# Changing a nanobody's interface with a DUF503 protein

The target is a bacterial DUF503 domain-containing protein.

Target sequence: MSQVIIEFAVGKPSSWLQEKLDGFVWVLDRNLRHNRLGQAEGCYEEGILQVRADGISLAEIRSLVDAFTESMRHHGERLIVHVREINAVE

Starting nanobody, numbered sequentially along its chain: QVQLQESGGGLVQAGGSLTLSCAVSGLTVSRANVGWFRQAPGKEREFVAAILGSDGSGYYTDSVKGRFTISRDNAKNTVFLQMNSLKPEDTAVYYCAARGAAGVDSTRFGSGPDYWGQGTQVTVSS

The two are predicted to dock like this:
Amino acid sequence: MSQVIIEFAVGKPSSWLQEKLDGFVWVLDRNLRHNRLGQAEGCYEEGILQVRADGISLAEIRSLVDAFTESMRHHGERLIVHVREINAVE
Amino acid sequence: QVQLQESGGGLVQAGGSLTLSCAVSGLTVSRANVGWFRQAPGKEREFVAAILGSDGSGYYTDSVKGRFTISRDNAKNTVFLQMNSLKPEDTAVYYCAARGAAGVDSTRFGSGPDYWGQGTQVTVSS
Repeated sequence: MSQVIIEFAVGKPSSWLQEKLDGFVWVLDRNLRHNRLGQAEGCYEEGILQVRADGISLAEIRSLVDAFTESMRHHGERLIVHVREINAVE
Repeated sequence: QVQLQESGGGLVQAGGSLTLSCAVSGLTVSRANVGWFRQAPGKEREFVAAILGSDGSGYYTDSVKGRFTISRDNAKNTVFLQMNSLKPEDTAVYYCAARGAAGVDSTRFGSGPDYWGQGTQVTVSS
């Protein structure tokens, strides 16, 4: 089963942005746990928040990511984000 | 003790409107992430809308964009979901959930305890 990776290039995020990113990961994880028998978790390191999610398609995750980034843009925060799918070997 | 109590559900005809409320105690909504989730008969619970962080910005699943609006009243410590142009597909038990800022750290995101209400039934007749 493939996994979807979201990478937010956030540098040193403000406490405001940290709260927003935490909320996004929380909502995504709770949606996946209840709906798809999946999960999401976010790990921040060296300016990048990497969110790993299973139980969701690339099209669906992009829709959720677009909704989130639009909300951030309305508050003056333009996020650089990459979304990709990785295949499980074996 | 954190408690969430939903209200405002009921029966409404397709095309109608309802406003759901989530009254929160033990947690300050202005410093929390609060979300609405729903579970239709025979389906898994799904995300509907969330109000994220201190400025109250909203975030929605695609199927409700343009029809639903999440908001809050910090003085009443209450979050609302305004539901317009309701469709039979919106029939579900609606739950509010909240997560306080205490779960955030600099390396792990989205983890930590959260709190859930008991749900309110919304039924949309065709």

All structures and outcomes here come from computational prediction, not from measurement.

## 1. G to I at position 110

The G to I variant at position 110 is predicted to bind far more weakly than the starting design, our first reference. In the binder's CDR3 loop, G110 makes a backbone hydrogen bond to target D22. With isoleucine, the complex cannot be modelled reliably, perhaps because this close approach leaves little room for a side chain.

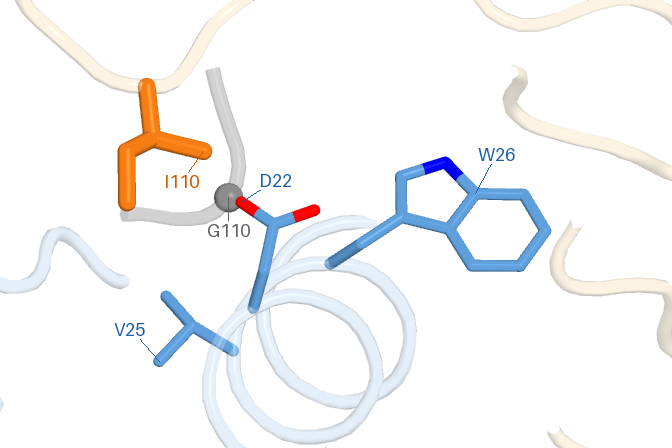
G to I at position 110, overlaid on the reference pose, with the old residue gray, the new one orange and target D22, V25 and W26 blue. In every panel, a dashed line is a polar contact in that particular model; some don't hold up in repeat predictions, and the text doesn't count them.

## 2. Y to N at position 59

With Y to N at position 59, the binder is expected to underperform the reference. Y59, in CDR2, lies against target F24, A67 and F68 and hydrogen bonds to the backbone of L64. The variant has no dependable placement, but small, polar asparagine probably covers this hydrophobic patch poorly.

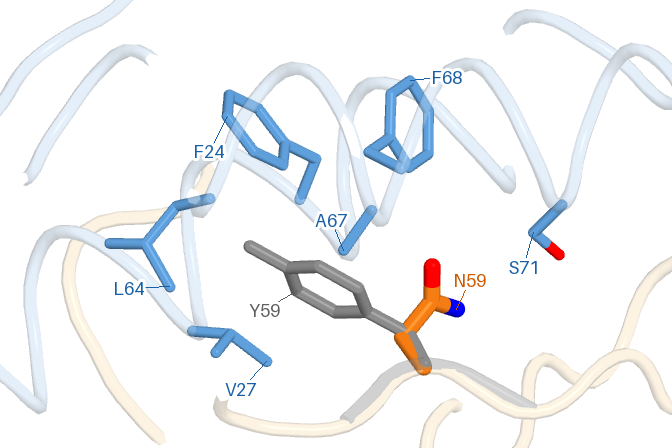
Y to N at position 59, overlaid on the reference pose near target F24, L64, A67 and F68.

## 3. S to T at position 57

Relative to the reference, S to T at position 57 strengthens the predicted interaction. This CDR2 residue trades a hydrogen bond to target K20 for packing against target H75. Threonine's extra methyl group may fill the space better than serine does. The change is carried forward.

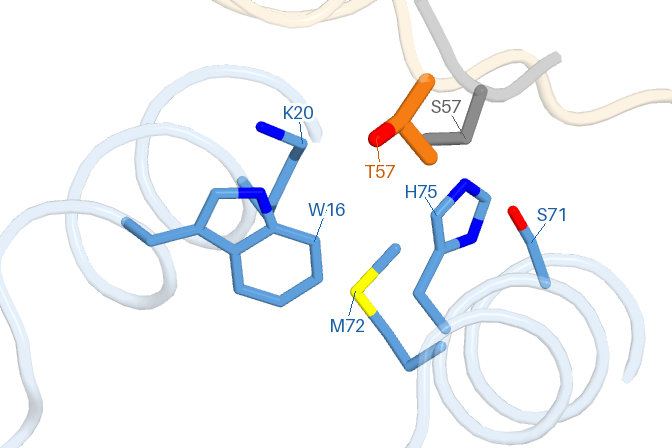
S to T at position 57, with target W16, K20, S71, M72 and H75.

## 4. L to I at position 52

Changing L to I at position 52 is expected to make binding much weaker. L52, in CDR2, rests against target K20, G23 and F68, and its backbone hydrogen bonds to K20. No trustworthy pose emerges for the variant. Isoleucine is similarly hydrophobic but branches nearer the backbone, so shape is the likely difficulty.

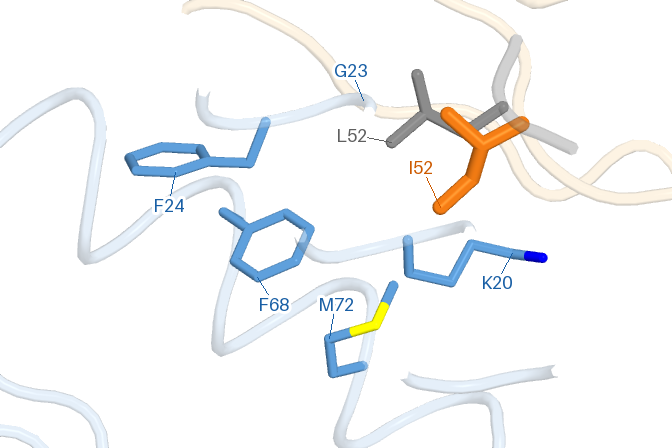
L to I at position 52, overlaid on the reference pose near target K20, G23 and F68.

## 5. G to T at position 58 and A to Y at position 98

With G to T at position 58 and A to Y at position 98, predicted binding falls short of the reference. In CDR2, position 58 goes from grazing target S71 to making a backbone hydrogen bond with it. In CDR3, position 98 only brushes target W26 either way. Binder L52 loses target F68 and binder V104 loses target D22, which may outweigh the new bond, though neither change can be blamed alone.

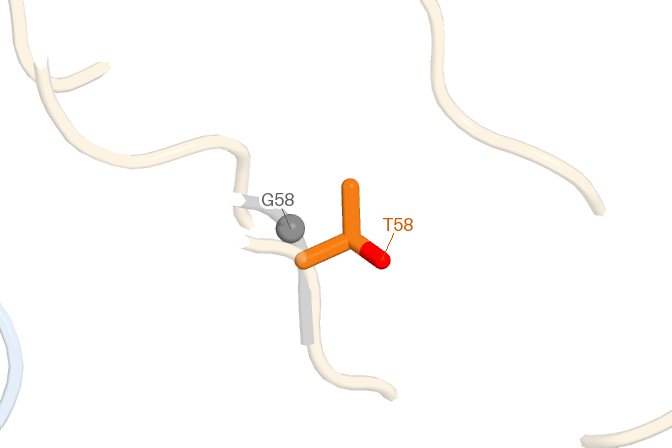
G to T at position 58, with no target residue near enough to draw.

## 6. N to H at position 33 and G to N at position 103

The variant with N to H at position 33 and G to N at position 103 is a stronger predicted binder than the reference. In CDR1, N33 touches target G23 and W26. H33 keeps both, reaches target E19, and hydrogen bonds to D22 and the G23 backbone, as suits a ring that is both flat and polar. Position 103, in CDR3, has no lasting contact before or after. The contacts point toward histidine, but the changes are not tested apart. Both are carried forward.

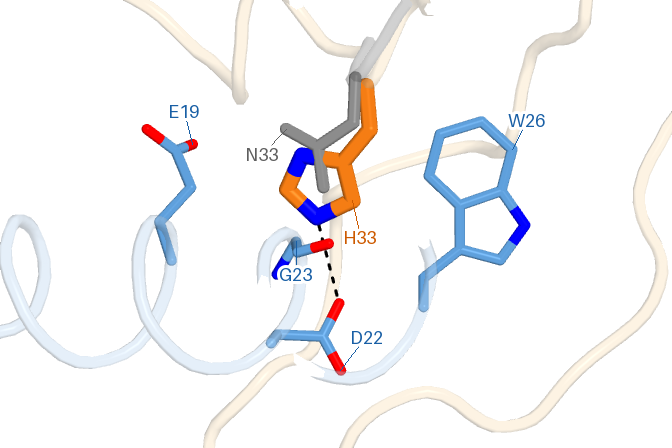
N to H at position 33, with target E19, D22, G23 and W26.

## 7. L to I at position 52, in the new reference

As long as L to I at position 52 is included, this binder is predicted to trail the reference. Isoleucine touches target G23 and V27 but gives up leucine's contacts with K20 and F68, including the backbone hydrogen bond. This supports the inference that the site distinguishes between hydrophobic side chains of equal size.

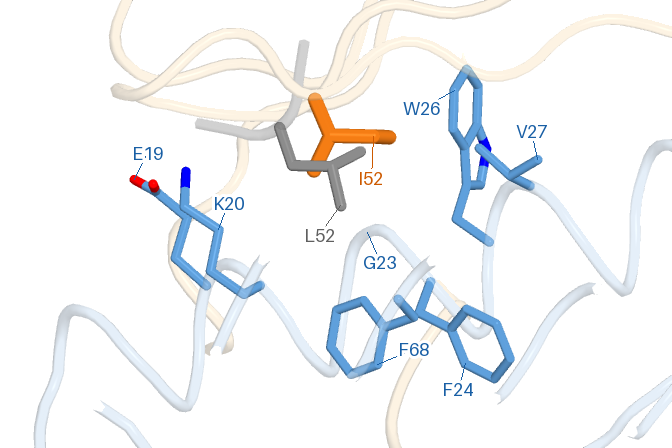
L to I at position 52, with target K20, G23, V27 and F68.

## 8. H to L at position 33

Compared with the reference, H to L at position 33 weakens the modelled interaction. Leucine still meets target G23 and W26, but loses the E19 contact and the hydrogen bonds to D22 and G23. Contacts elsewhere shift both ways: binder G110 and G112 gain backbone bonds to target R30, while binder W116 leaves it. Histidine's polar atoms seem to supply something that bulk alone does not.

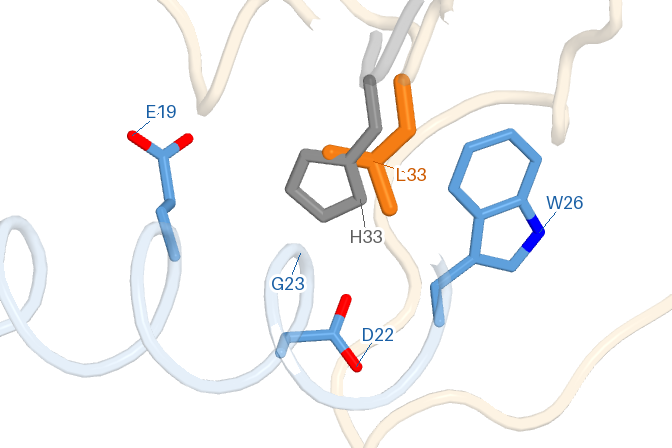
H to L at position 33, with target E19, D22, G23 and W26.

## 9. Y to N at position 59, in the current reference

Adding Y to N at position 59 to the current reference is predicted to weaken binding. The tyrosine covers target A67 and F68, whereas asparagine holds no steady contact. Among other shifts, binder F37 loses target V27 and binder Q39 loses its hydrogen bond to target N35. As in trial 2, an uncovered hydrophobic patch is a plausible cause.

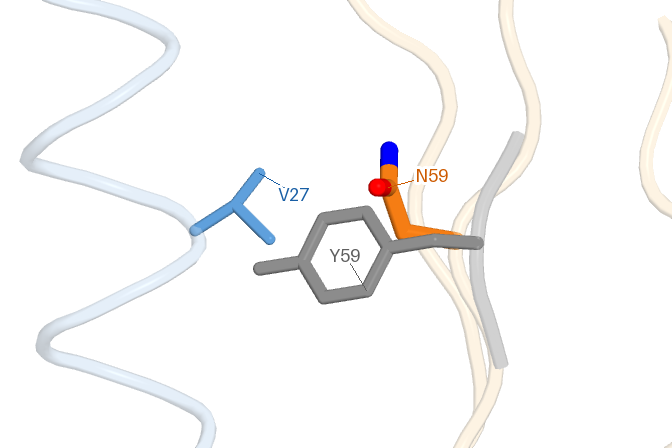
Y to N at position 59 near target V27, with the reference binder overlaid on the new pose.

## 10. D to N at position 105

With D to N at position 105, computed binding falls far below the reference. Neither residue at this CDR3 position keeps contact with the target, yet binder F37, Q39 and W116 lose contacts with target V27, N35 and R30, respectively. Local contacts do not explain this result. The negative charge might help to shape the loop.

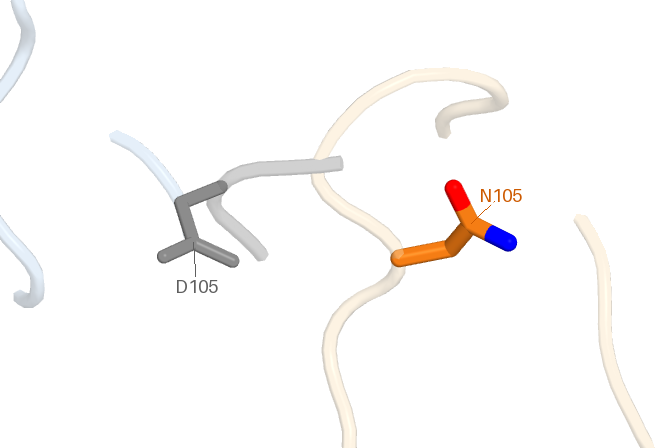
D to N at position 105, with the reference binder overlaid on the new pose and no target residue near enough to draw.

## 11. Y to V at position 59 and G to H at position 110

The variant with Y to V at position 59 and G to H at position 110 is predicted to be a far weaker binder than the reference. Valine retains contact with target A67 and F68, while H110 loses the backbone bond to target D22 and merely grazes it. Gains elsewhere, including a salt bridge from binder R108 to target E41, do not appear to compensate. Trial 1 makes position 110 a suspect, but valine may contribute too.

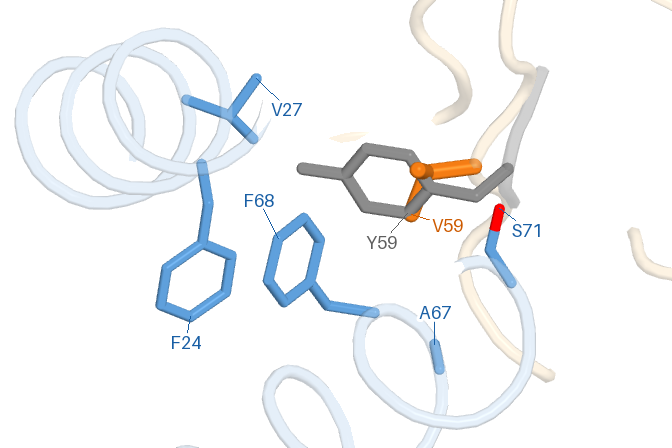
Y to V at position 59, with target F24, V27, A67, F68 and S71.

## 12. V to T at position 34 and Y to I at position 59

With V to T at position 34 and Y to I at position 59, the binder is expected to track the reference closely. Position 34, in CDR1, skims target W26 in both designs. I59 keeps target F68 but loses A67. A sizeable hydrophobic side chain may therefore suffice at 59, unless T34 masks a cost. Neither change is kept.

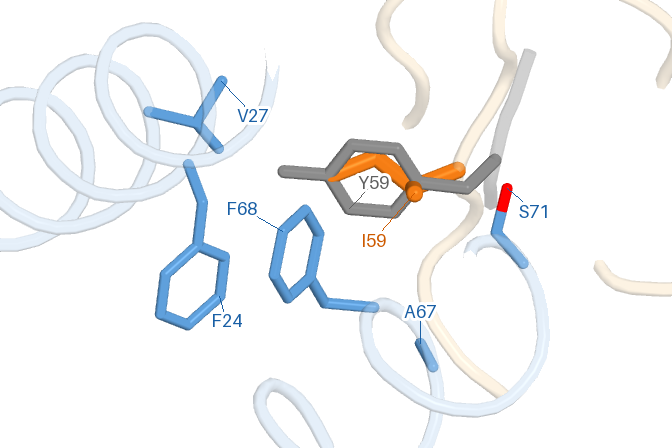
Y to I at position 59, with target F24, V27, A67, F68 and S71.

## 13. R to V at position 108

Relative to the reference, R to V at position 108 makes the predicted interaction stronger. Both residues only brush target G42, so direct contacts offer little explanation. Elsewhere, binder H33 gains a hydrogen bond to the backbone of target E19. Valine favors extended backbones and may steady this part of CDR3 beside the target's strand. The change is carried forward.

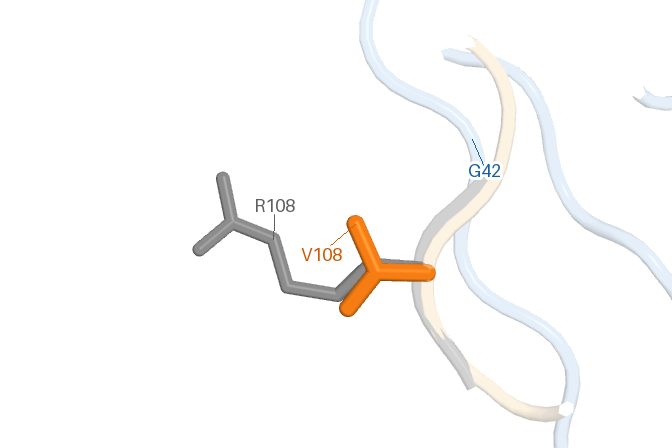
R to V at position 108, with target G42.

## 14. G to Y at position 58

Changing G to Y at position 58 is expected to leave binding about the same. Both residues hydrogen bond to target S71 through the backbone, which needs no particular side chain, and the ring adds no contact. The reference keeps G58.

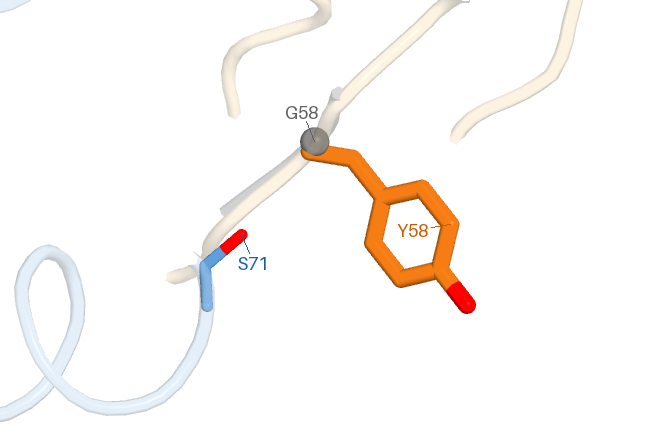
G to Y at position 58, with target S71.

## 15. A to N at position 98 and D to K at position 114

With A to N at position 98 and D to K at position 114, predicted binding greatly underperforms the reference. In CDR3, A98 hardly reaches target W26, while D114 lies against that tryptophan, hydrogen bonds to it and forms a salt bridge with target R30. The variant cannot be placed with confidence. Lysine would plausibly repel R30, although its effect cannot be separated from that of N98.

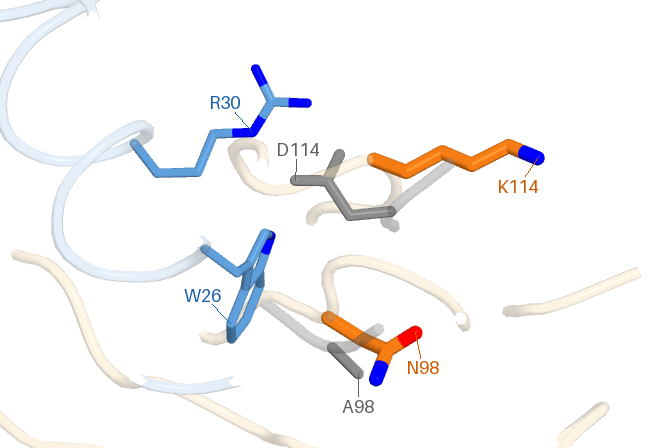
D to K at position 114 and A to N at position 98, overlaid on the reference pose near target W26 and R30.

## 16. R to K at position 99

The R to K variant at position 99 is predicted to bind more strongly than the reference. At this CDR3 position, both residues form a salt bridge with target D22 and lie against target W26, a site suited to a positive charge on a long stem. Binder F109 loses its packing against target G42, so the contacts do not account for the gain. The change is carried forward.

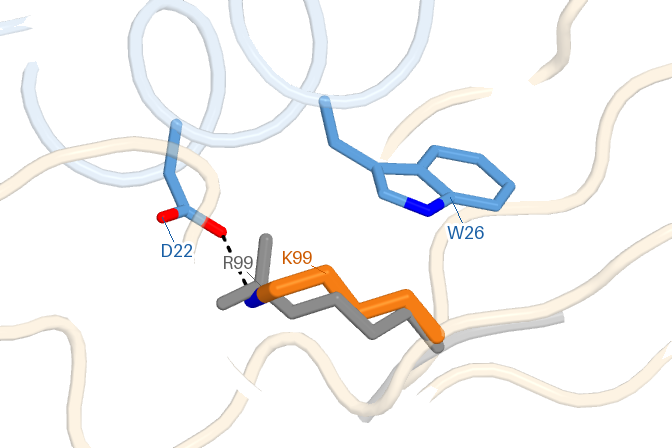
R to K at position 99, with target D22 and W26.

## 17. F to K at position 109 and D to N at position 114

With F to K at position 109 and D to N at position 114, the binder is expected to fall far behind the reference. F109, in CDR3, nestles among target Q18, L21, D22, V25, Y44 and L49, and pairs its backbone with G42. K109 touches only target E41. N114 stays against target R30 but loses the salt bridge and its contacts with target W26. Vacating a largely hydrophobic pocket and removing a charge pair could each be costly.

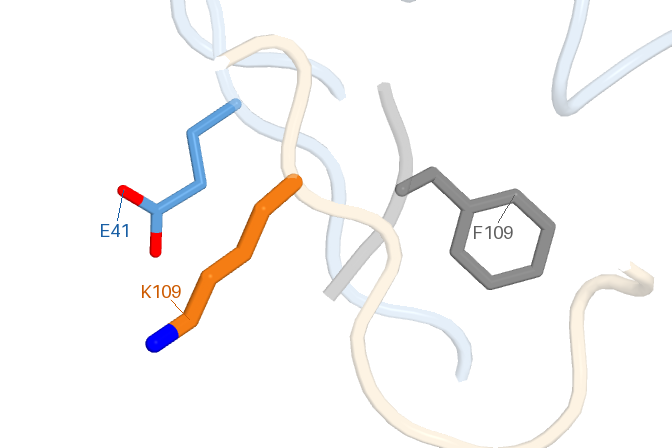
F to K at position 109 near target E41, with the reference binder overlaid on the new pose.

## 18. G to E at position 110

Against the reference, G to E at position 110 weakens the computed interaction. The backbone bond to target D22 gives way to a glancing contact. Binder F109 regains packing with target G42 but loses V25, and binder Y59 loses target F24. Repulsion from D22 may contribute, but uncharged isoleucine also fares poorly here, so glycine's small size or backbone freedom is the more general explanation.

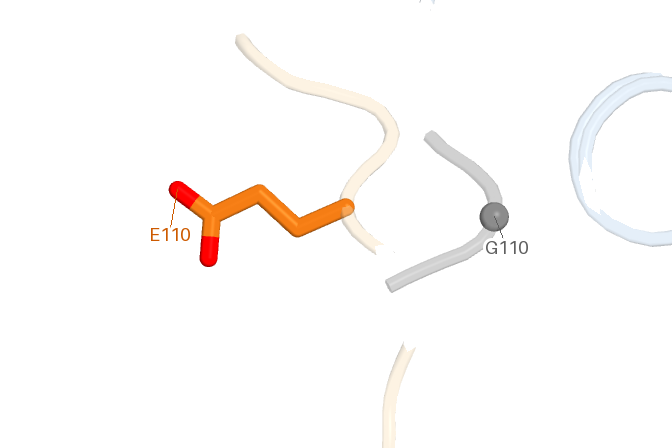
G to E at position 110, with the reference binder overlaid on the new pose and no target residue near enough to draw.

## The best design and what the target wants

The best design comes from trial 16 and is predicted to bind far better than the start. It carries N to H at position 33, S to T at 57, R to K at 99, G to N at 103 and R to V at 108.

Final sequence: QVQLQESGGGLVQAGGSLTLSCAVSGLTVSRAHVGWFRQAPGKEREFVAAILGSDGTGYYTDSVKGRFTISRDNAKNTVFLQMNSLKPEDTAVYYCAAKGAANVDSTVFGSGPDYWGQGTQVTVSS

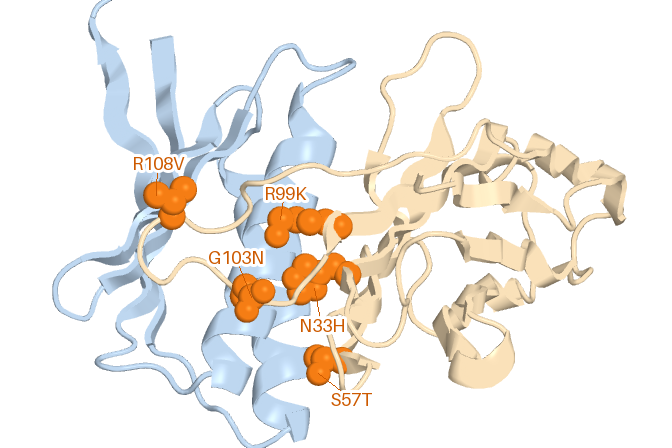
The final complex, with the target pale blue, the binder pale orange and the side chains that differ from the start as orange spheres.

The predictions favor a binder that meets the target helix bearing D22, W26 and R30 with both packing and polar partners. On the binder, this means histidine at 33, a positive charge at 99 (lysine over arginine) and probably a negative charge at 114. Framework residues F37, F47 and W116 add contacts along the same helix, though they are not varied here.

On the hydrophobic surfaces, the predictions favor leucine over isoleucine at binder position 52, and a large, mostly nonpolar residue such as tyrosine at 59. Binder F109 appears to anchor CDR3 between the target's helix and strands, although it is never changed alone. Threonine is preferred to serine at 57, and valine to arginine at 108, while 58 tolerates tyrosine.

The predictions argue against replacing binder G110 with a larger residue, putting a small polar residue at 59, or giving up the hydrogen bonds at 33. They also favor keeping binder D105, which matters even without steady contact with the target.